Scientist: This site mixes greasy side chains with charged ones and exposed loop backbone. How can a nanobody bury the first without stranding the polar groups? The target is dihydrofolate reductase from Burkholderiaceae, and numbering is sequential along each chain.

Target: MLNGKRISMIAAMARNRVIGAANDIPWRVPGEQRRFRQLTEGNLVVMGRRTFDSIGRPLPDRDVLVIGSRTVSIEGVLTCRSIQEAIEIISNDLRDEVFIAGGEQIYRQFLQYADTIYLTEIDLEPVGDTTFPDLPADFACVQKSHVAAPTAYTLMTYNRVLD

Starting nanobody: EVQLVESGGGLVQPGGSLRLSCAASGGTLSIFSMGWFRQAPGKEREFVAAIARSGGITAYADSVKGRFTISADNSKNTAYLQMNSLKPEDTAVYYCAKTSFLTDPDWGQGTLVTVSS

Computed backbone of the complex, before any changes:
Amino acid sequence: MLNGKRISMIAAMARNRVIGAANDIPWRVPGEQRRFRQLTEGNLVVMGRRTFDSIGRPLPDRDVLVIGSRTVSIEGVLTCRSIQEAIEIISNDLRDEVFIAGGEQIYRQFLQYADTIYLTEIDLEPVGDTTFPDLPADFACVQKSHVAAPTAYTLMTYNRVLD
Amino acid sequence: EVQLVESGGGLVQPGGSLRLSCAASGGTLSIFSMGWFRQAPGKEREFVAAIARSGGITAYADSVKGRFTISADNSKNTAYLQMNSLKPEDTAVYYCAKTSFLTDPDWGQGTLVTVSS
Repeated sequence: MLNGKRISMIAAMARNRVIGAANDIPWRVPGEQRRFRQLTEGNLVVMGRRTFDSIGRPLPDRDVLVIGSRTVSIEGVLTCRSIQEAIEIISNDLRDEVFIAGGEQIYRQFLQYADTIYLTEIDLEPVGDTTFPDLPADFACVQKSHVAAPTAYTLMTYNRVLD
Repeated sequence: EVQLVESGGGLVQPGGSLRLSCAASGGTLSIFSMGWFRQAPGKEREFVAAIARSGGITAYADSVKGRFTISADNSKNTAYLQMNSLKPEDTAVYYCAKTSFLTDPDWGQGTLVTVSS
């Protein structure tokens, strides 16, 4: 929860928790992108500059906020230069929910506010030093679905279990 | 939109080596992840290897670990797959792709690799 907004994190990681440096996972699973699209459609999606540069285009049917200390205007997206500016933009957004789409530093900065985490775990063990943050102890898995494929994956939803 | 063109496929004997290339245009390879995938006749497309932006993260399917090496040359905007100790099971059409959790992949058209005596 952030100033009355629900904060959801959405990510894909390897079994060893490795993510791409800009949440750009170097493997591909059919249908994975559909889950992200279905969850975020119509909403504000917040990401770091490296993550946005990695995808190279606006997301259809979503508003994107890009955070980067060296921010320049980007056609079709909202931009800001700090987490503090991002919080202000998020607080003034008219929607009830805002999605955090990485990368690593953005996840770490917003984890304290997160109400829900939508997580895809891909059955690979890449070598890397960029990881998805460990979940705080007050998160519980409320939905889990395994998908068998040549590269298997597991779709998980975690909710913060609070008072 | 990124366009990807594979090259370097061909016929090779078991135990041989081959190097595939994936040339990118419409985007800069150093800022996105790309992967190699393969599809044998009658089988689903499967993951082979991937390299994250800037070359800092690599991943390999278990079936190719120790035999295949993925790399990138940012000055040529090109990724490579070095395939050593090739086996008949490696026979497939090999595709490169720009992959992201956030967007649909951009696929190349594929290059055929045949490993047979």

Colleague: Every structure and outcome here is computed, not measured. Each round's swaps are made in the binder and judged against the baseline, the best design so far.

Scientist: Take T58I in CDR2, where threonine grazes target P126 and V127. Does it reduce binding?

Colleague: No, predicted binding increases, making this the baseline. I58 forms a backbone-to-backbone hydrogen bond with target V127, so isoleucine may help by positioning the main chain.

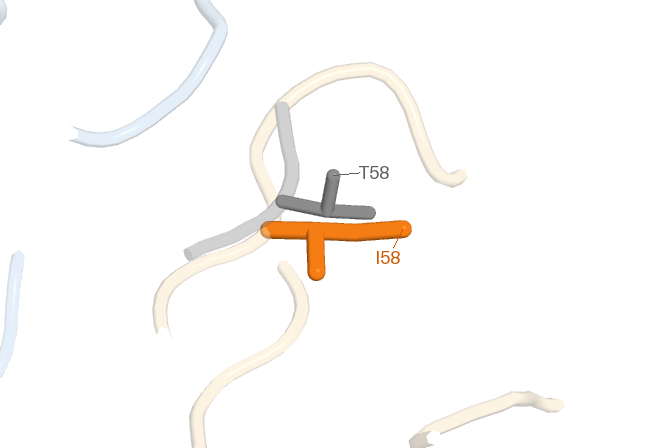
T58I, with no target residue near enough to draw; throughout, old side chains are gray, new ones orange and target residues blue. Each close-up shows one of several predicted models, with close polar atoms joined by dashes; some don't hold up in repeat predictions, and the text doesn't count them.

Scientist: In CDR1, S33 hydrogen-bonds to target D24 through both backbone and side chain. Does S33R leave affinity intact?

Colleague: No, predicted affinity drops sharply, and no reliable pose emerges. Arginine could pair with aspartate, but probably lacks room here.

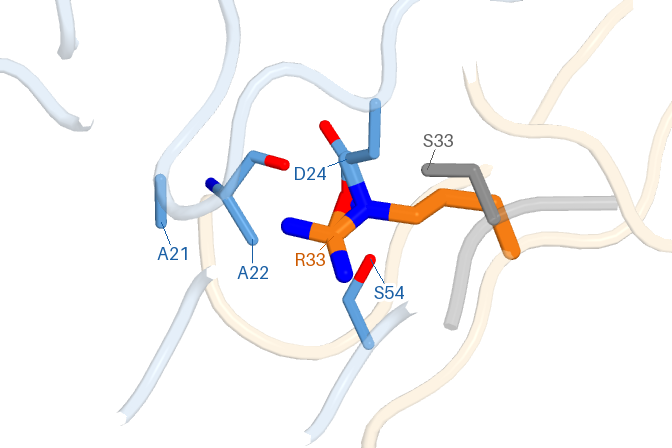
S33R beside target A21, A22, D24 and S54.

Scientist: Could S33A, removing that serine's hydroxyl, give a tighter hold?

Colleague: Yes, the modelled hold is tighter, and we keep it. A33 still rests against target D24 and retains the backbone bond. Apparently a small side chain suffices without the hydroxyl.

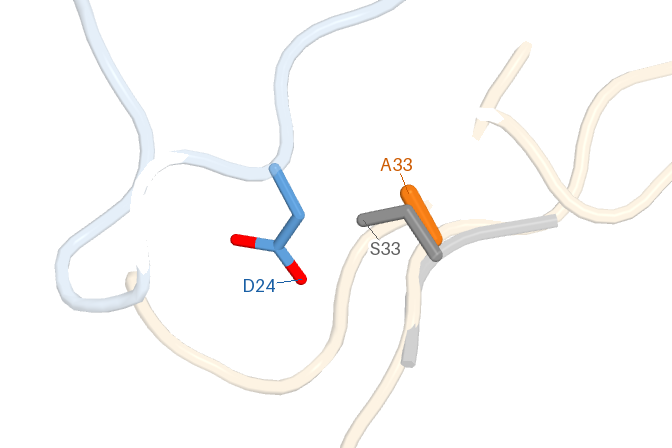
S33A beside target D24.

Scientist: CDR2's I57 leans on target V18 and G20. Would you expect I57V to help engagement?

Colleague: No, predicted engagement seems unaffected, so the baseline stays. Valine only skims those residues and their neighbours, suggesting that isoleucine's extra carbon contributes little.

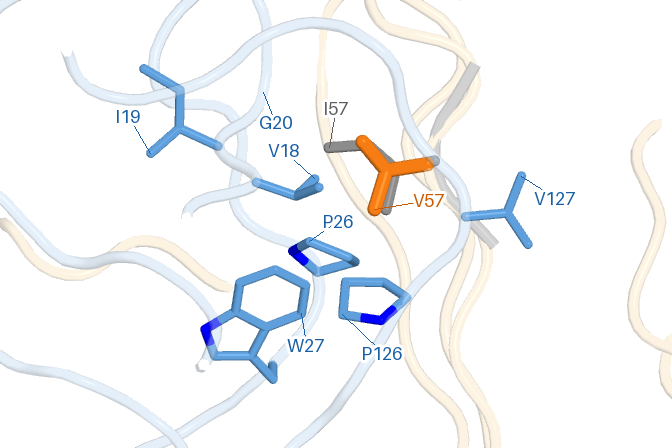
I57V near target V18, G20, W27 and V127.

Scientist: CDR3's T99 lies against target W27. True or false: T99L makes a weaker binder.

Colleague: True, much weaker in the prediction. Leucine reaches target P26 as well as W27, but binder F37 loses W27 and binder F101 loses target I10. The longer side chain may push its neighbours out of place.

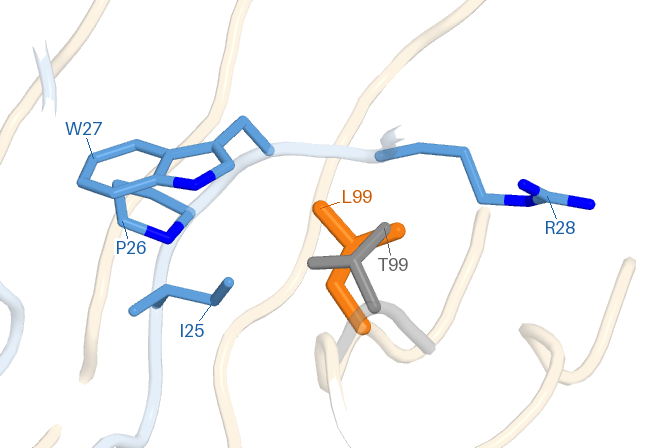
T99L beside target I25, P26, W27 and R28.

Scientist: CDR2's A50 touches target P26, and the backbone of CDR3's S100 bonds to target Q33. Does A50V with S100M reduce binding?

Colleague: Yes, predicted binding falls steeply, with no dependable pose. Both swaps add bulk, so crowding is plausible, but neither can be singled out.

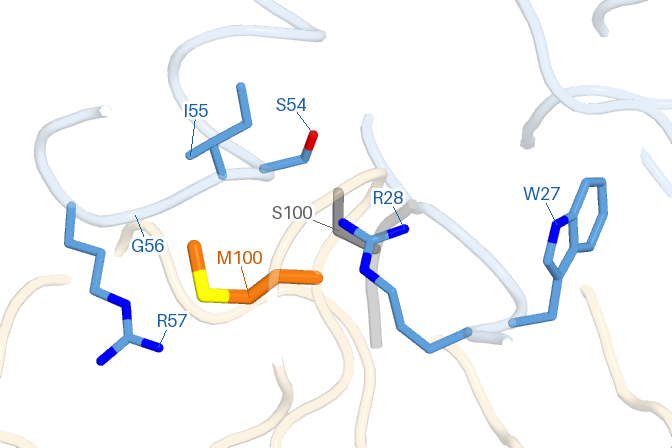
S100M near target W27, R28, I55 and R57.

Scientist: CDR2's G56 brushes target V127 and G128, while CDR3's K98 hydrogen-bonds to the backbone of target S54 and I55. Does G56D with K98E leave affinity intact?

Colleague: No, computed affinity plunges and the pose is uncertain. Glutamate cannot donate lysine's hydrogen bonds, though replacing the flexible glycine could also be responsible.

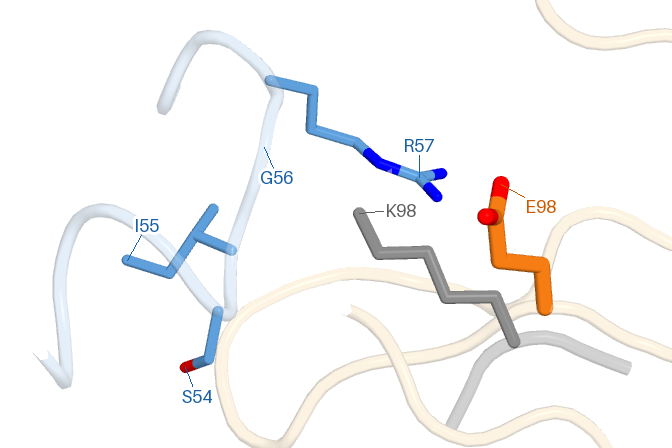
K98E near target S54, I55, G56 and R57.

Scientist: Binder A33 sits against target D24, bonded through its backbone. Could A33G tighten the hold?

Colleague: No, the predicted hold stays similar, and alanine remains. Glycine merely grazes target N23, so the D24 contact may matter less than staying small.

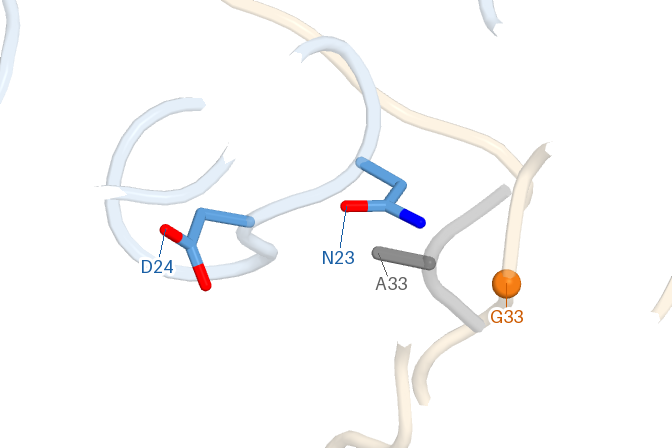
A33G near target N23 and D24.

Scientist: Binder A52 skims target D24, I57 meets target V18 and G20, S100 bonds to target Q33, and L102 touches target F36 and I55. Would you expect A52E, I57V, S100N and L102F together to help?

Colleague: Yes, the model says they should, and all join the baseline. E52 hydrogen-bonds to the backbone of target A21 and A22, despite the like charge of D24 nearby. N100 adds contact with target D24, while F102 extends to target N23, T51 and A101. Better pocket filling and new polar bonds could both contribute. Only I57V has been tested alone, with little effect.

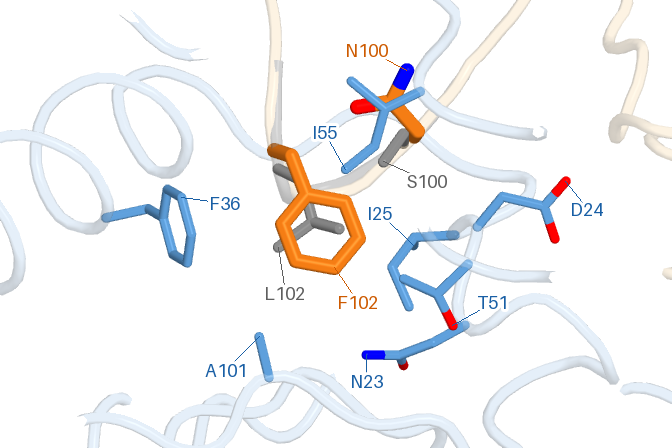
L102F and S100N among target N23, D24, F36, T51 and I55.

Scientist: Binder K98 bonds to the backbone of target S54 and I55, and T103 to target Q33 and R57. True or false: K98H with T103Y weakens binding.

Colleague: True, predicted binding weakens. Tyrosine reaches the backbone of target P58 and L59 but gives up the R57 hydrogen bond, and histidine hardly reaches target S54. The lost bonds may outweigh the new ones.

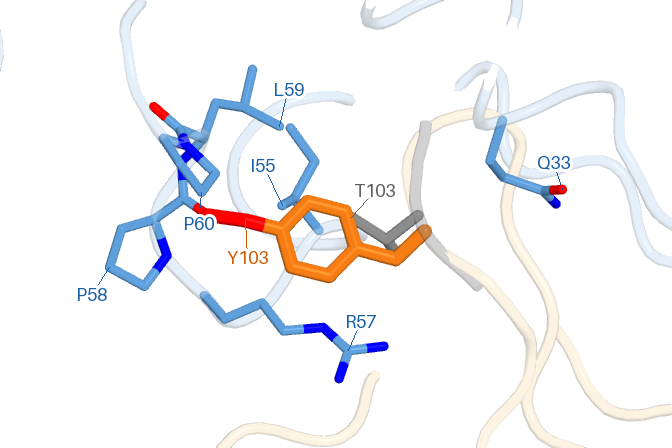
T103Y near target Q33, R57, P58 and L59.

Scientist: CDR2's G55 pairs backbones with target D129, and V57 lightly touches target V18 and G20. Does G55D with V57I reduce binding?

Colleague: Yes, drastically in the model, which finds no trustworthy pose. Isoleucine has been tolerated at 57, so suspicion falls on aspartate, which could strain the loop or repel target D129.

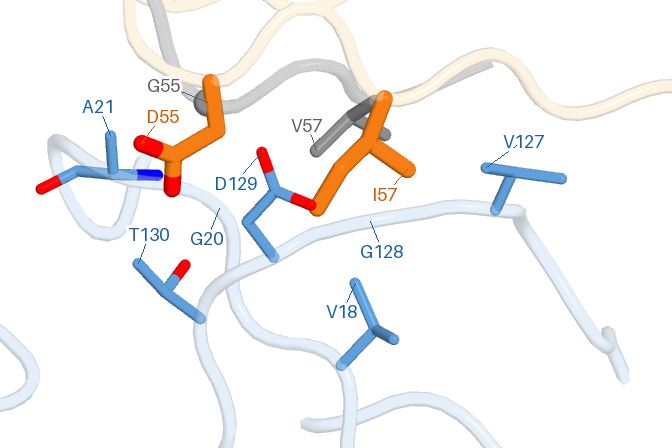
V57I and G55D laid onto the baseline pose, near target V18, G20, G128 and D129.

Scientist: Binder F32 grazes target D24 and S54, A33 bonds to D24, and E52 to target A21 and A22. F101 nestles among target I10, A11, A12, I25, E32 and F36. Do F32R, A33S, E52Q and F101Q together leave affinity intact?

Colleague: No, predicted affinity drops. R32 gains a salt bridge with target D24, and S33 and Q52 bond to its backbone. Q101 bonds to target N23 and E32 but loses I10 and F36. Burying an amide in that greasy pocket may be costly, though the swaps share the result.

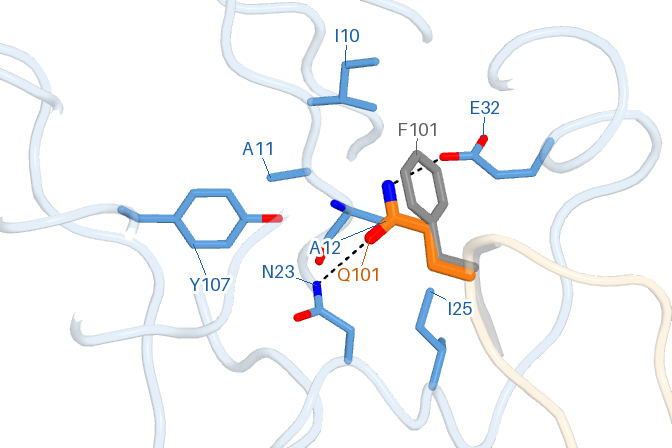
F101Q among target I10, A11, A12, N23 and E32.

Scientist: CDR1's I31 rests on target D53, and binder G55 has its backbone bond to target D129. Could I31V with G55R tighten the hold?

Colleague: No, the modelled hold is far looser. R55 forms a salt bridge with target E104, but the D129 bond goes, V31 leaves target D53, and binder E52 loses its bonds to target A21 and A22. Both charges at 55 now accompany large losses, hinting that glycine's shape matters.

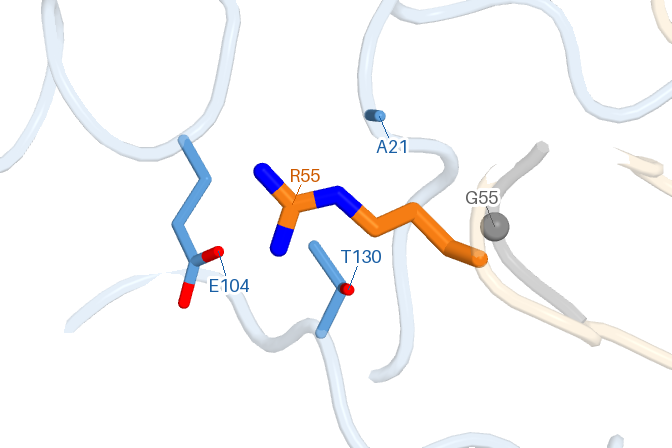
G55R near target A21, E104 and T130.

Scientist: Binder V57 skims target V18, I58 bonds to target V127, K98 to target S54 and I55, and F102 sits between target F36 and I55. Would you expect V57I, I58G, K98R and F102E together to help?

Colleague: No, they should badly hinder engagement, and the model cannot settle on a pose. Burying glutamate among hydrophobic residues is a likely cost, but the other swaps may contribute.

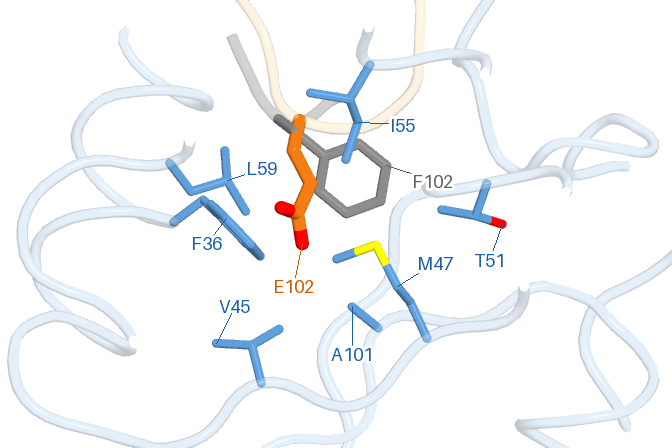
F102E laid onto the baseline pose, among target F36, M47, I55 and L59.

Scientist: CDR1's L29 has no lasting target contact. True or false: L29V makes a weaker binder.

Colleague: True, it is predicted to be weaker. Valine makes no steady contact either, yet binder I31 loses target D53 and binder A33 loses its bond to target D24. Leucine may support the loop from within.

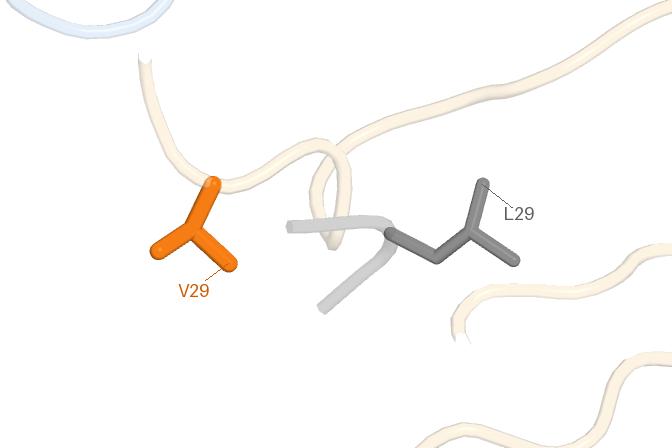
L29V, with the old binder laid onto the new pose and no target residue near enough to draw.

Scientist: Binder T99 now hydrogen-bonds to the backbone of target I25, and F101 fills the pocket around target A11 and F36. Does T99V with F101M reduce binding?

Colleague: No, computed binding increases, and both enter the baseline. V99 lies against target P26, M101 keeps target A11, E32 and F36, and framework R45 gains a backbone bond to target R28. Valine preserves threonine's compact shape and methionine is flexibly hydrophobic, which may ease the fit, but their shares are unresolved.

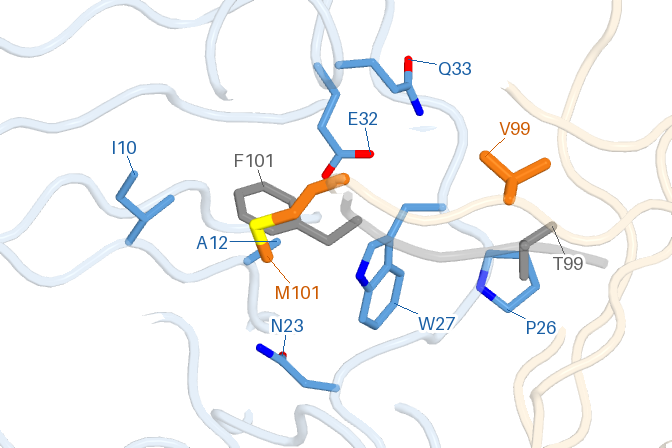
F101M and T99V near target A12, P26, W27 and E32.

Scientist: CDR3's P105 makes no steady contact with the target. Does P105L leave affinity intact?

Colleague: No, predicted affinity collapses, leaving no credible pose. Contacts don't explain this; proline's rigid ring may hold CDR3 in shape.

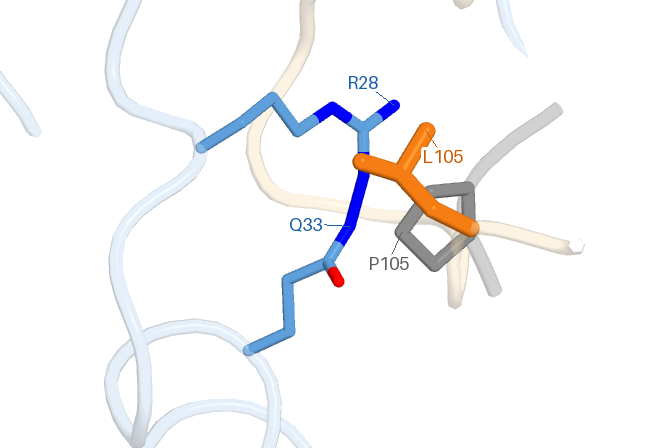
P105L near target R28 and Q33.

Scientist: Which design comes out best overall?

Colleague: The one carrying S33A, A52E, I57V, T58I, T99V, S100N, F101M and L102F. Its predicted binding is far better than the start's, with a confidently modelled interface.

Final nanobody: EVQLVESGGGLVQPGGSLRLSCAASGGTLSIFAMGWFRQAPGKEREFVAAIERSGGVIAYADSVKGRFTISADNSKNTAYLQMNSLKPEDTAVYYCAKVNMFTDPDWGQGTLVTVSS

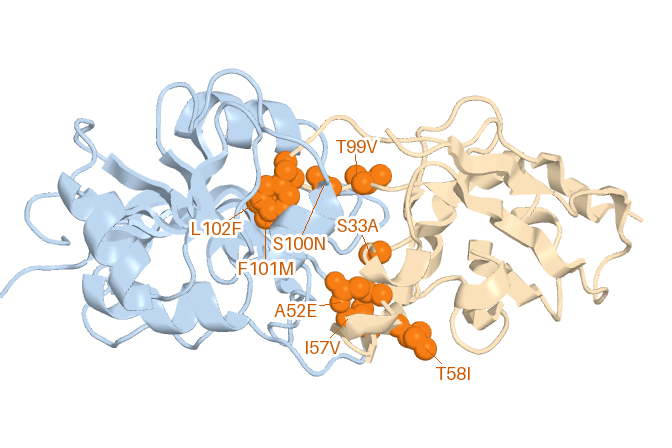
The final complex, with the target pale blue, the binder pale orange and changed side chains as orange spheres.

Scientist: So what does this target want from a binder?

Colleague: The predictions favor hydrophobic side chains at binder 101 and 102, flanking target F36, and compact ones at 33 and 99, beside target D24 and P26. Framework F37 covers target P26, W27 and R28. Polar contacts often go to the target's backbone: E52 to A21 and A22, K98 to S54, and the main chain of G55 and I58 to D129 and V127. Isoleucine is favored at 58, while 57 accepts isoleucine or valine.

They argue against arginine at 33, leucine at 99, and disturbing L29 or P105, which seem to shape the loops. Less certainly, since those swaps come in groups, they discourage replacing G55 or K98 and putting polar side chains at 101 or 102. A new salt bridge does not guarantee better predicted binding when the surrounding fit suffers.